Client: A helical tryptophan stands out at this site on a bacterial ABM domain-containing protein. How does my minibinder sit against it?

The target is: MTEQILFRNVMKITEGSLEPFREAVRQAIEFVERNGPQIMVRTFIDEQEMRAVSFQLYRNCEDVLRHWEISDPHIRAVSKHCSVEKFEVYGNPSDEVAAGLSQFLSDGRGQIMNPLAGFTRF

The starting binder is: MINVDLEKALDRIVKKLGLEGLREEMRTVLEIAKEAYEELYKTSSLEEILKEAIRRVYEEFPPNDDVDVASYFLYKSFLAAREFLKLLAGIKA

Predicted starting complex, target first:
Amino acid sequence: MTEQILFRNVMKITEGSLEPFREAVRQAIEFVERNGPQIMVRTFIDEQEMRAVSFQLYRNCEDVLRHWEISDPHIRAVSKHCSVEKFEVYGNPSDEVAAGLSQFLSDGRGQIMNPLAGFTRF
Amino acid sequence: MINVDLEKALDRIVKKLGLEGLREEMRTVLEIAKEAYEELYKTSSLEEILKEAIRRVYEEFPPNDDVDVASYFLYKSFLAAREFLKLLAGIKA
Repeated sequence: MTEQILFRNVMKITEGSLEPFREAVRQAIEFVERNGPQIMVRTFIDEQEMRAVSFQLYRNCEDVLRHWEISDPHIRAVSKHCSVEKFEVYGNPSDEVAAGLSQFLSDGRGQIMNPLAGFTRF
Repeated sequence: MINVDLEKALDRIVKKLGLEGLREEMRTVLEIAKEAYEELYKTSSLEEILKEAIRRVYEEFPPNDDVDVASYFLYKSFLAAREFLKLLAGIKA
């Protein structure tokens, strides 16, 4: 039985980096659509607040690990133009997934919320 | 409790996990895991010791703002530390 996991990544965009941030995000989404296991990635921006939010939906924790194995961390570095403000996990992360996110879970930027109810049609 | 040759364990673990390019980083990870084990084995489960080891790994290595790079490194460090803690505790791998 497959259990989905959803990430919500809130990013504060570096002052003066709006256009480089937009381009980095566009390229990252293009790479992930071709190469990644996510069943949904959507990124939203509030330019007035210089803040963006990315949602990533995975079929299961194994696909999260596969994303980390496949990704070339030097190809599209969105992080050059922002910092992570919050990183929230919705689902039941495995120990391996939680370990990979330990920086956020350890420093108060992260939160895990376990499933209560829901469905996905896509 | 069990005498484990760190260099021999390191060779085995980096080969098993394909981490030869991060051998020196993994040496530090195993040293951290050993220190955590020696401090905590009488009062904590291996799972608790592993979590503490990963917290120390995060503190030891400079932060990387790229989420995927940081996540990959910490995930691999978790795998390496878990393998080594099993050896220290005498659990068959």

Consultant: The structures here are models, and every effect on binding is a prediction drawn from them, with nothing measured. That tryptophan is target W68, and binder helix 4 meets it with S71, Y72 and Y75. Binder S71 also hydrogen-bonds to the backbone of target G100, where binder L74 rests. Further along, binder K76 and R82 form salt bridges with target E69 and E96, respectively. The loop before helix 4 reaches target residues including H67 and F104.

Client: What does the trial of D65→L/V69→S/A70→P do?

Consultant: It is predicted to bind far worse. All three swaps lie in that loop. P70 settles against target W68, F87, L101 and F104, but S69 gives up valine's contact with target P73, the binder shifts, and its D68 loses a hydrogen bond to target H67. Proline may restrict the loop unfavorably. The starting design remains the template, meaning the best so far, on which each trial is built.

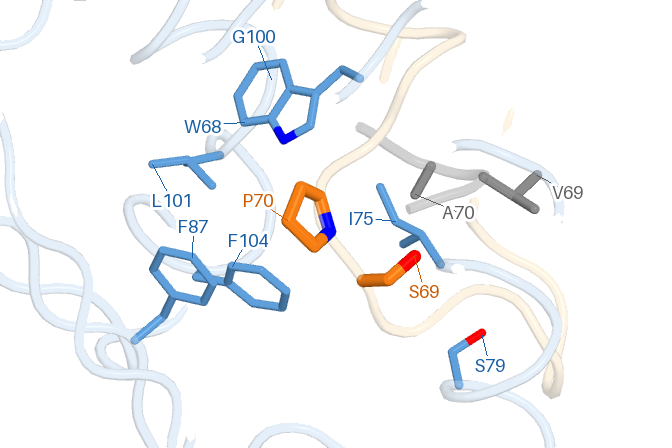
A70→P and V69→S near target W68, F87 and F104, with the old binder laid onto the new pose, old side chains gray, new ones orange and target residues blue. Only one of the repeated predictions is pictured each time, with dashes for its possible hydrogen bonds; the discussion ignores those that don't recur across predictions.

Client: And D65→S/V69→T/S71→F?

Consultant: The modelled interaction gets weaker. F71 reaches a hydrophobic patch of target W68, I75, F87, L101 and F104, while T69 moves to target I75 and R76. However, the hydrogen bonds to target G100 and H67 disappear. The added nonpolar contact may not repay those losses.

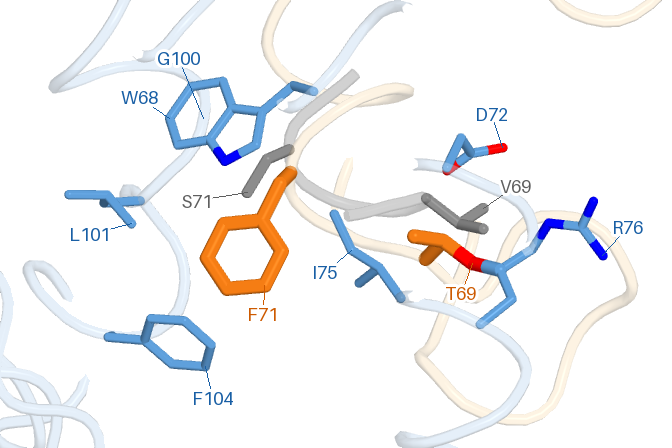
S71→F and V69→T beside target W68, I75, R76 and F104.

Client: How about D65→L/V67→Q/L74→F?

Consultant: This one is predicted to bind worse. In the loop, V67 lies against target F87 and F104, whereas polar Q67 only grazes target Q103. F74 leaves target G100 for Q103 as the binder shifts. Giving up a hydrophobic contact with two aromatic rings is one plausible cost.

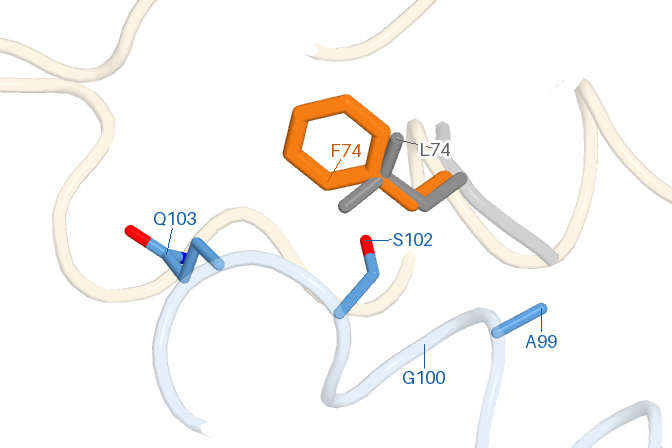
L74→F with target G100 and Q103.

Client: What comes of I54→M/D65→S/Y75→K?

Consultant: Predicted binding is much worse. The variant has no reliable placement, so its contacts are unknown. In the template, I54 on helix 3 and D65 hardly reach the target, while Y75 lies against target L65, W68 and E96 and hydrogen-bonds to E69. Losing that ring is my main suspect.

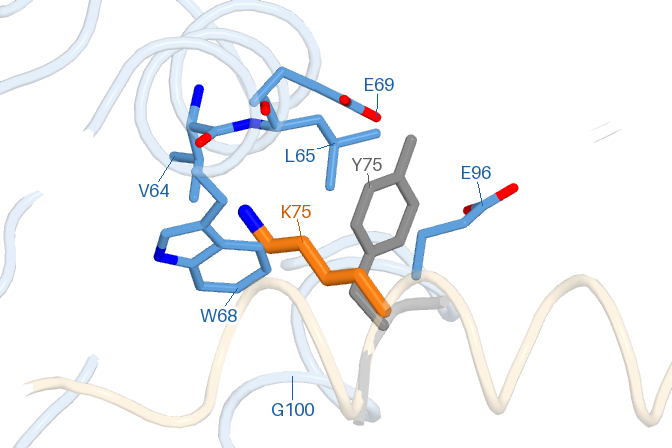
Y75→K laid onto the earlier pose, near target L65, W68, E69 and E96.

Client: And E31→K/Y75→W/R82→K?

Consultant: The modelled interaction gets stronger, and all three swaps enter the template. W75 spreads across target L65, W68, E69 and E96, with its hydrogen bond going to E96 instead of E69. Binder L79 also gains contact with target E96. K82 drops arginine's salt bridge, and position 31 on helix 2 has no lasting contact either way. The broader indole ring is the likeliest contributor, though it is never tested alone.

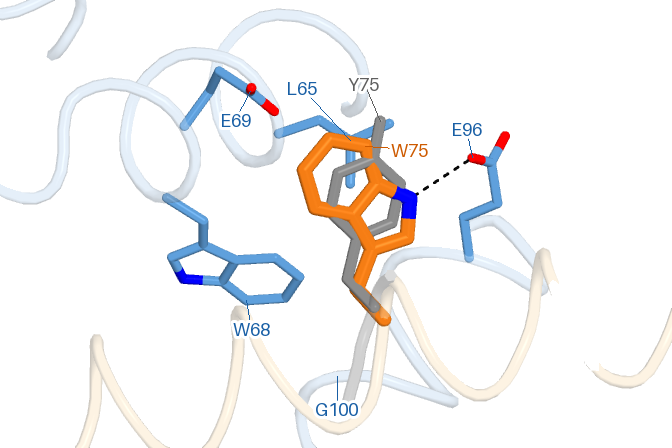
Y75→W among target L65, W68, E69 and E96.

Client: What happens with D68→E/L74→I/W75→Y?

Consultant: It is predicted to bind far worse, with no dependable pose. The swaps disturb the residues meeting target H67, G100 and the W68 patch. Tyrosine at binder position 75 docks in the starting design, so the longer acid at 68 or the beta-branched isoleucine at 74 probably shares the blame.

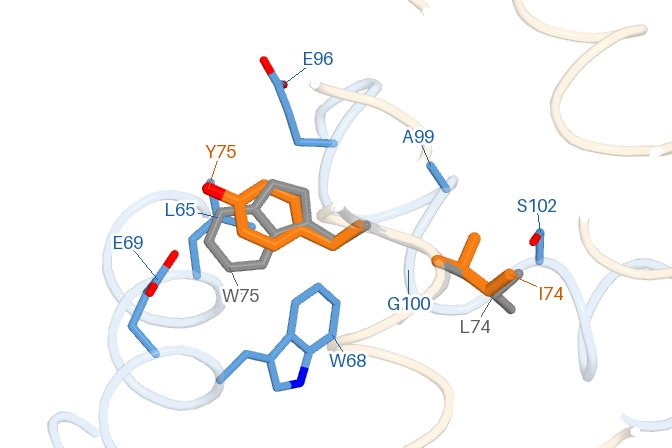
W75→Y and L74→I near target W68, E96 and G100.

Client: How does D65→H/S71→N/L74→V fare?

Consultant: The computed interaction weakens sharply. N71 keeps the bond to target G100 and adds one to W68, and V74 still touches target G100. Yet the binder shifts, and its loop loses contacts with target S79 and F104 and the hydrogen bond to H67. A locally reasonable fit may come at the loop's expense.

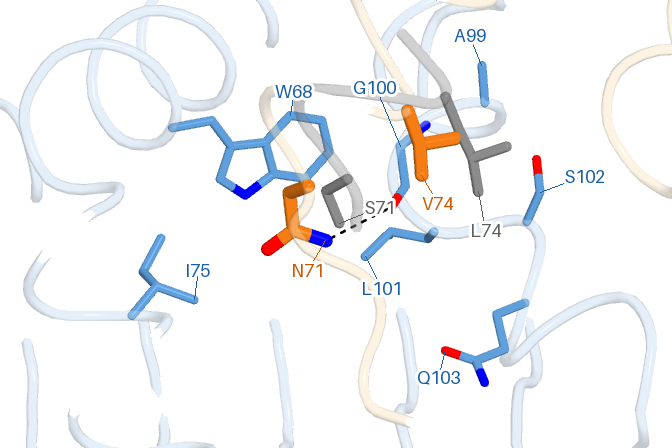
S71→N and L74→V beside target W68 and G100.

Client: What about Y58→E/N64→D/F78→I?

Consultant: Binding is predicted to be much worse. On helix 3, E58 keeps contact with target Q103 and adds a hydrogen bond to S102, while the binder's loop position 64 stays peripheral. On helix 4, F78 covers target D95, E96 and A99, but I78 reaches only A99. That reduced coverage could matter, as could the added negative charge near an acidic surface.

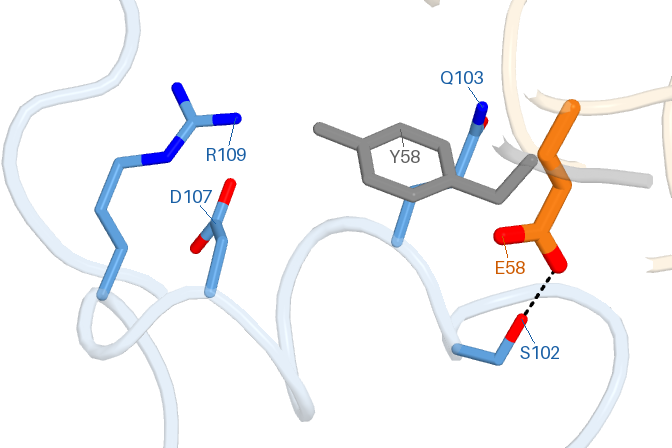
Y58→E with target S102 and Q103.

Client: And Y58→I/V67→S/L79→E?

Consultant: This variant is predicted to bind better and becomes the template. I58 touches target S102 as well as Q103, and S67 releases target F87 and F104. The binder shifts, and its D68 leaves target H67 to lie against Q103 and F104 and form a salt bridge with R109. That new anchor may outweigh placing E79 near the like charge of target E96, though no single swap can take the credit. In this pose, binder K82 pairs with target E96, and the backbone of binder V69 hydrogen-bonds to target Q103.

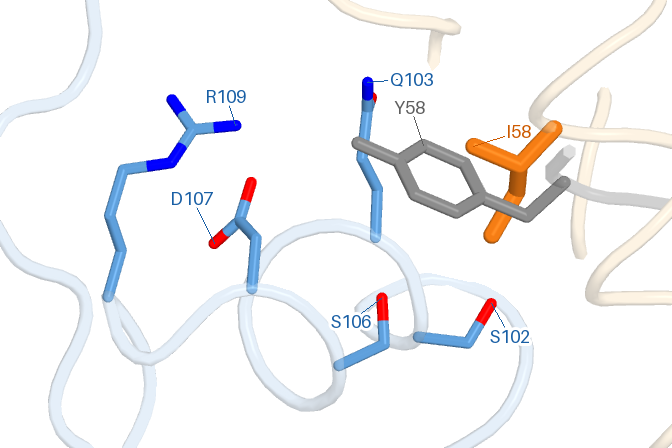
Y58→I near target S102, Q103 and R109.

Client: What does I58→Q/S71→E/E79→Q give?

Consultant: A far weaker modelled interaction, without a trustworthy pose. Q79 should relieve repulsion from target E96, but Q58 replaces a nonpolar contact with target S102 and Q103. E71 also puts a long, charged side chain where serine fits against target W68 and G100, which seems the likelier problem.

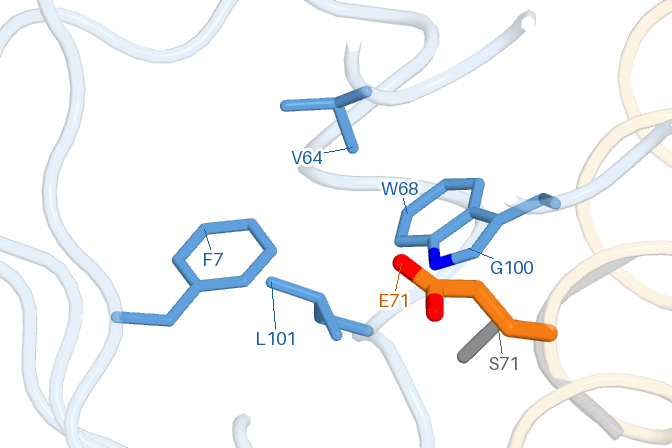
S71→E laid onto the earlier pose, near target W68, G100 and L101.

Client: How about I54→S/D68→W/S71→T?

Consultant: It is predicted to bind much worse, and no convincing placement emerges. Tryptophan cannot reproduce binder D68's salt bridge with target R109. T71 keeps a hydroxyl but adds a methyl group that may crowd target W68 and G100. Both explanations rest on the template's contacts alone.

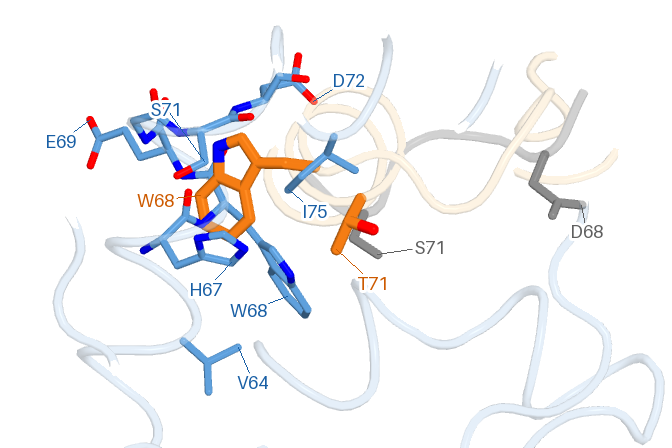
D68→W and S71→T laid onto the earlier pose, near target H67, W68 and D72.

Client: And D68→Y/Y72→W/K82→N?

Consultant: The modelled interaction gets far weaker. Y68 moves to target H67, W68 and I75, and the salt bridges to target R109 and E96 vanish, although binder K76 gains one with target E69. Binder Y72 lies against target W68, E69 and D72, whereas W72 only brushes the first two. A bigger ring does not guarantee more contact.

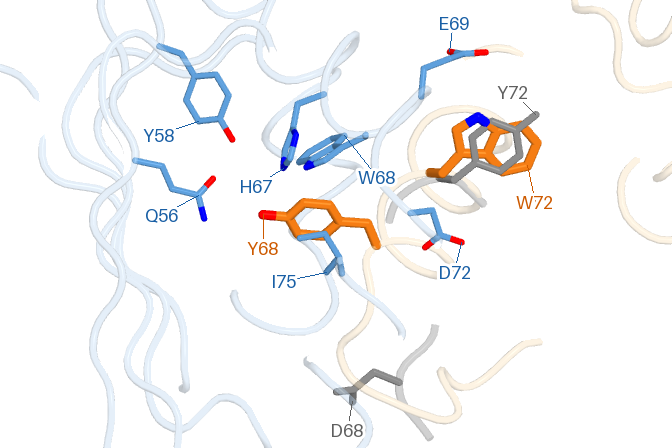
D68→Y and Y72→W near target H67, W68 and E69, with the old binder laid onto the new pose.

Client: What follows from D68→S/L74→W/E79→K?

Consultant: Expected binding is much worse. W74 touches target Q103 as well as G100, and K79 removes a like-charge pairing but scarcely reaches target E96. Meanwhile, S68 loses the bridge to target R109, and binder I58 and V69 come away from target Q103. Those losses probably dominate.

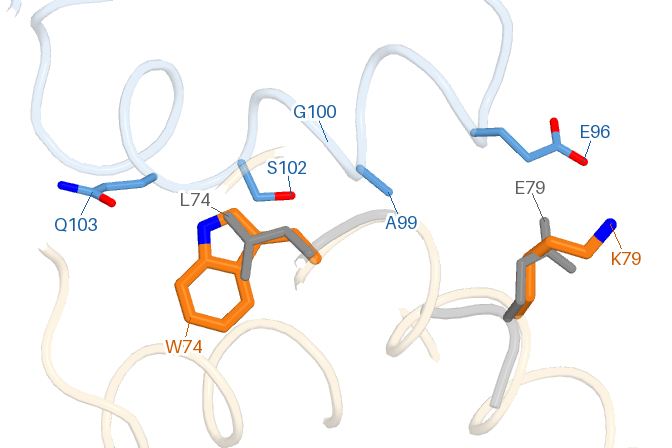
L74→W and E79→K with target E96, G100 and Q103.

Client: How does I58→T/A70→E/L74→H turn out?

Consultant: The design is predicted to bind far worse. T58 hydrogen-bonds to target S102, H74 stays on target G100, and E70 makes only glancing contact. As the binder shifts, its D68 leaves target Q103 and F104, its Y72 leaves target W68, and its E47 approaches the like charge of target D95. The cost appears to be spread across the interface.

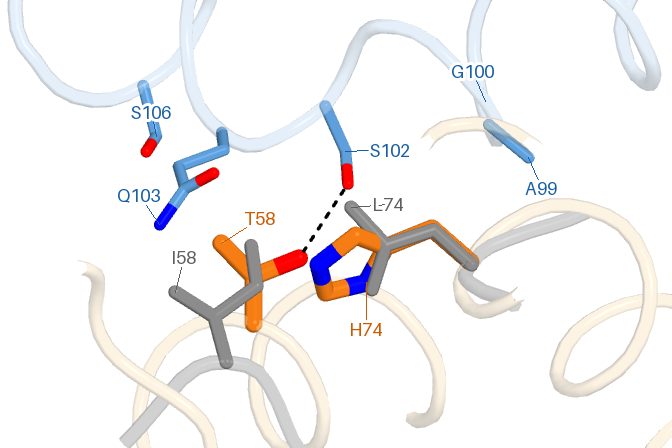
L74→H and I58→T beside target G100, S102 and Q103.

Client: And V69→I/S71→H/F78→Y?

Consultant: The computed interaction becomes much weaker. H71 retains the bond to target G100 and adds contact with L101 and F104, while Y78 covers target D95 and A99 as phenylalanine does. But I69 moves from target Q103 to R76, and binder D68 loses target R109. Extra bulk at binder position 69 or 71 may displace the loop.

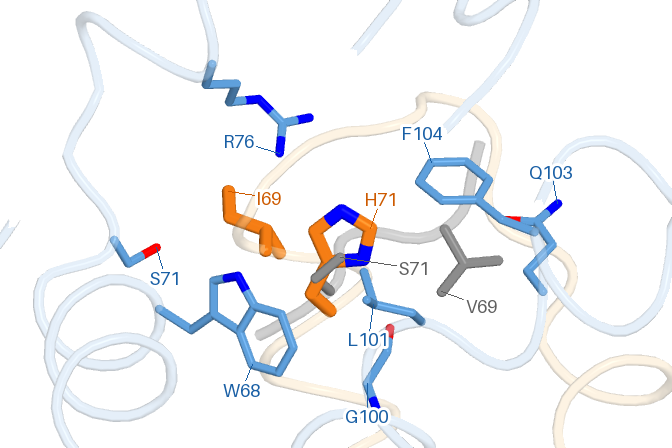
S71→H and V69→I among target W68, R76, G100 and F104.

Client: What about A70→T/L74→N/W75→F?

Consultant: It is predicted to bind much worse. F75 and N74 touch the same target residues as their predecessors, so those contacts alone do not explain it. T70 takes up target Q103 and F104, while binder D68 loses both along with its salt bridge. That rearrangement, or the smaller hydrophobic surface on helix 4, could be responsible.

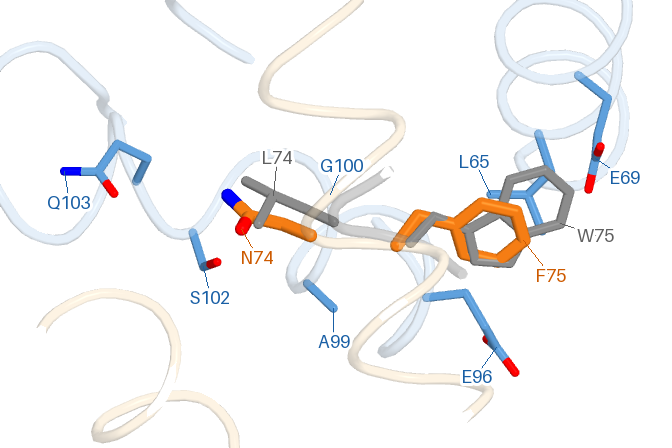
W75→F and L74→N near target L65, E96 and G100.

Client: What is the effect of D68→N/Y72→R/W75→L?

Consultant: The modelled interaction weakens greatly. Neutral N68 hydrogen-bonds to target R109 and the backbone of target V84, but cannot form a salt bridge. R72 trades ring packing on target W68 for a bond to its backbone, and L75 keeps target L65 and E96 while losing W68 and E69. The new hydrogen bonds seem a poor substitute for aromatic cover and a charge pair.

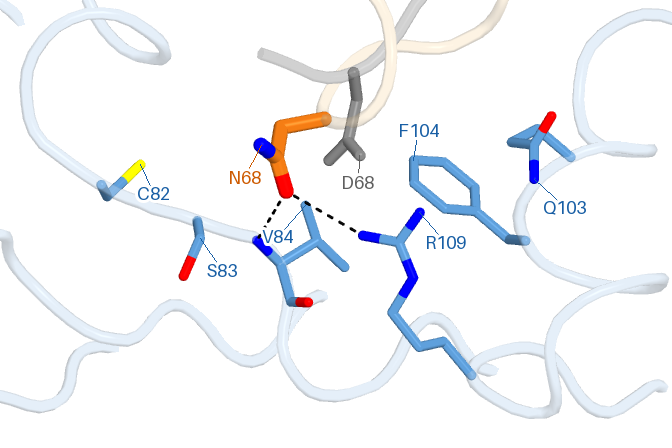
D68→N with target S83, V84 and R109.

Client: And S71→V/L74→N/K82→T?

Consultant: Predicted binding is far worse. V71 still touches target W68 and G100 but has no hydroxyl for the hydrogen bond. N74 stays on target G100, T82 loses the bridge to target E96, and the binder's loop slips from its hold on target Q103 and F104. Losing several polar anchors together plausibly explains the drop.

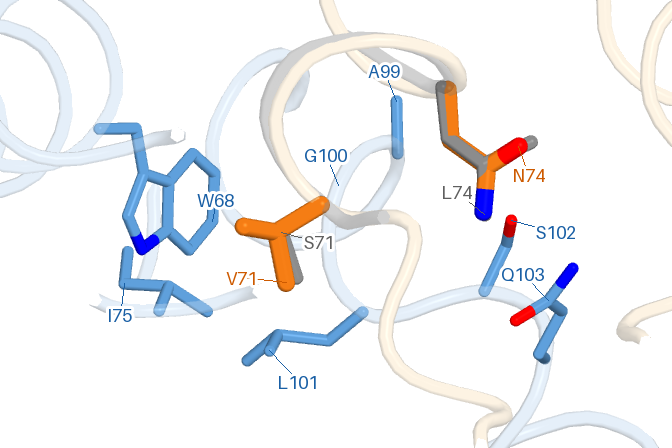
S71→V and L74→N beside target W68 and G100.

Client: Which design comes out best overall?

Consultant: The one carrying E31→K/Y58→I/V67→S/Y75→W/L79→E/R82→K. It is predicted to bind better than the start, and its interface is modelled with confidence.

Its sequence is: MINVDLEKALDRIVKKLGLEGLREEMRTVLKIAKEAYEELYKTSSLEEILKEAIRRVIEEFPPNDDSDVASYFLWKSFEAAKEFLKLLAGIKA

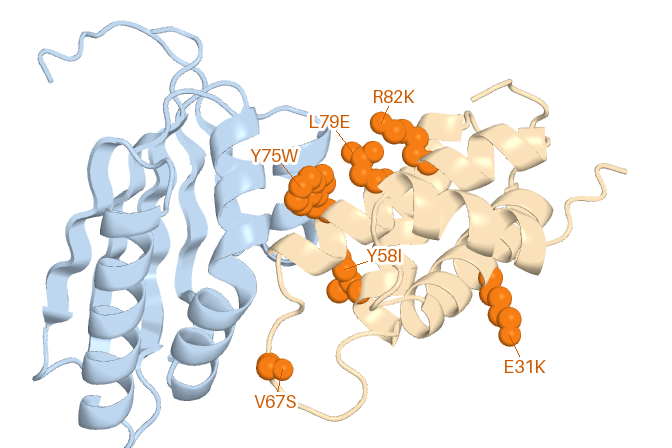
The whole final complex, with the target pale blue, the binder pale orange and side chains that differ from the start as orange spheres.

Client: So what does this target want from a binder?

Consultant: Every trial combines swaps, so preferences at single positions are inferences. The predictions favor an aromatic face on binder helix 4, with W75 over target L65, W68, E69 and E96, Y72 beside target W68, and F78 on target D95 and A99. Next to target G100, where the lack of a side chain leaves the backbone accessible, they favor a small hydrogen-bonding serine at binder position 71 and leucine at 74.

Around that core, they favor an aspartate at binder position 68 paired with target R109, nonpolar I58 and V69 against target Q103, and a positive side chain at binder position 82 near target E96. They argue against bulk or charge at binder position 71, giving up the rings at 72, 75 and 78, and swaps that gain a local contact while pulling the loop away from target Q103, F104 and R109.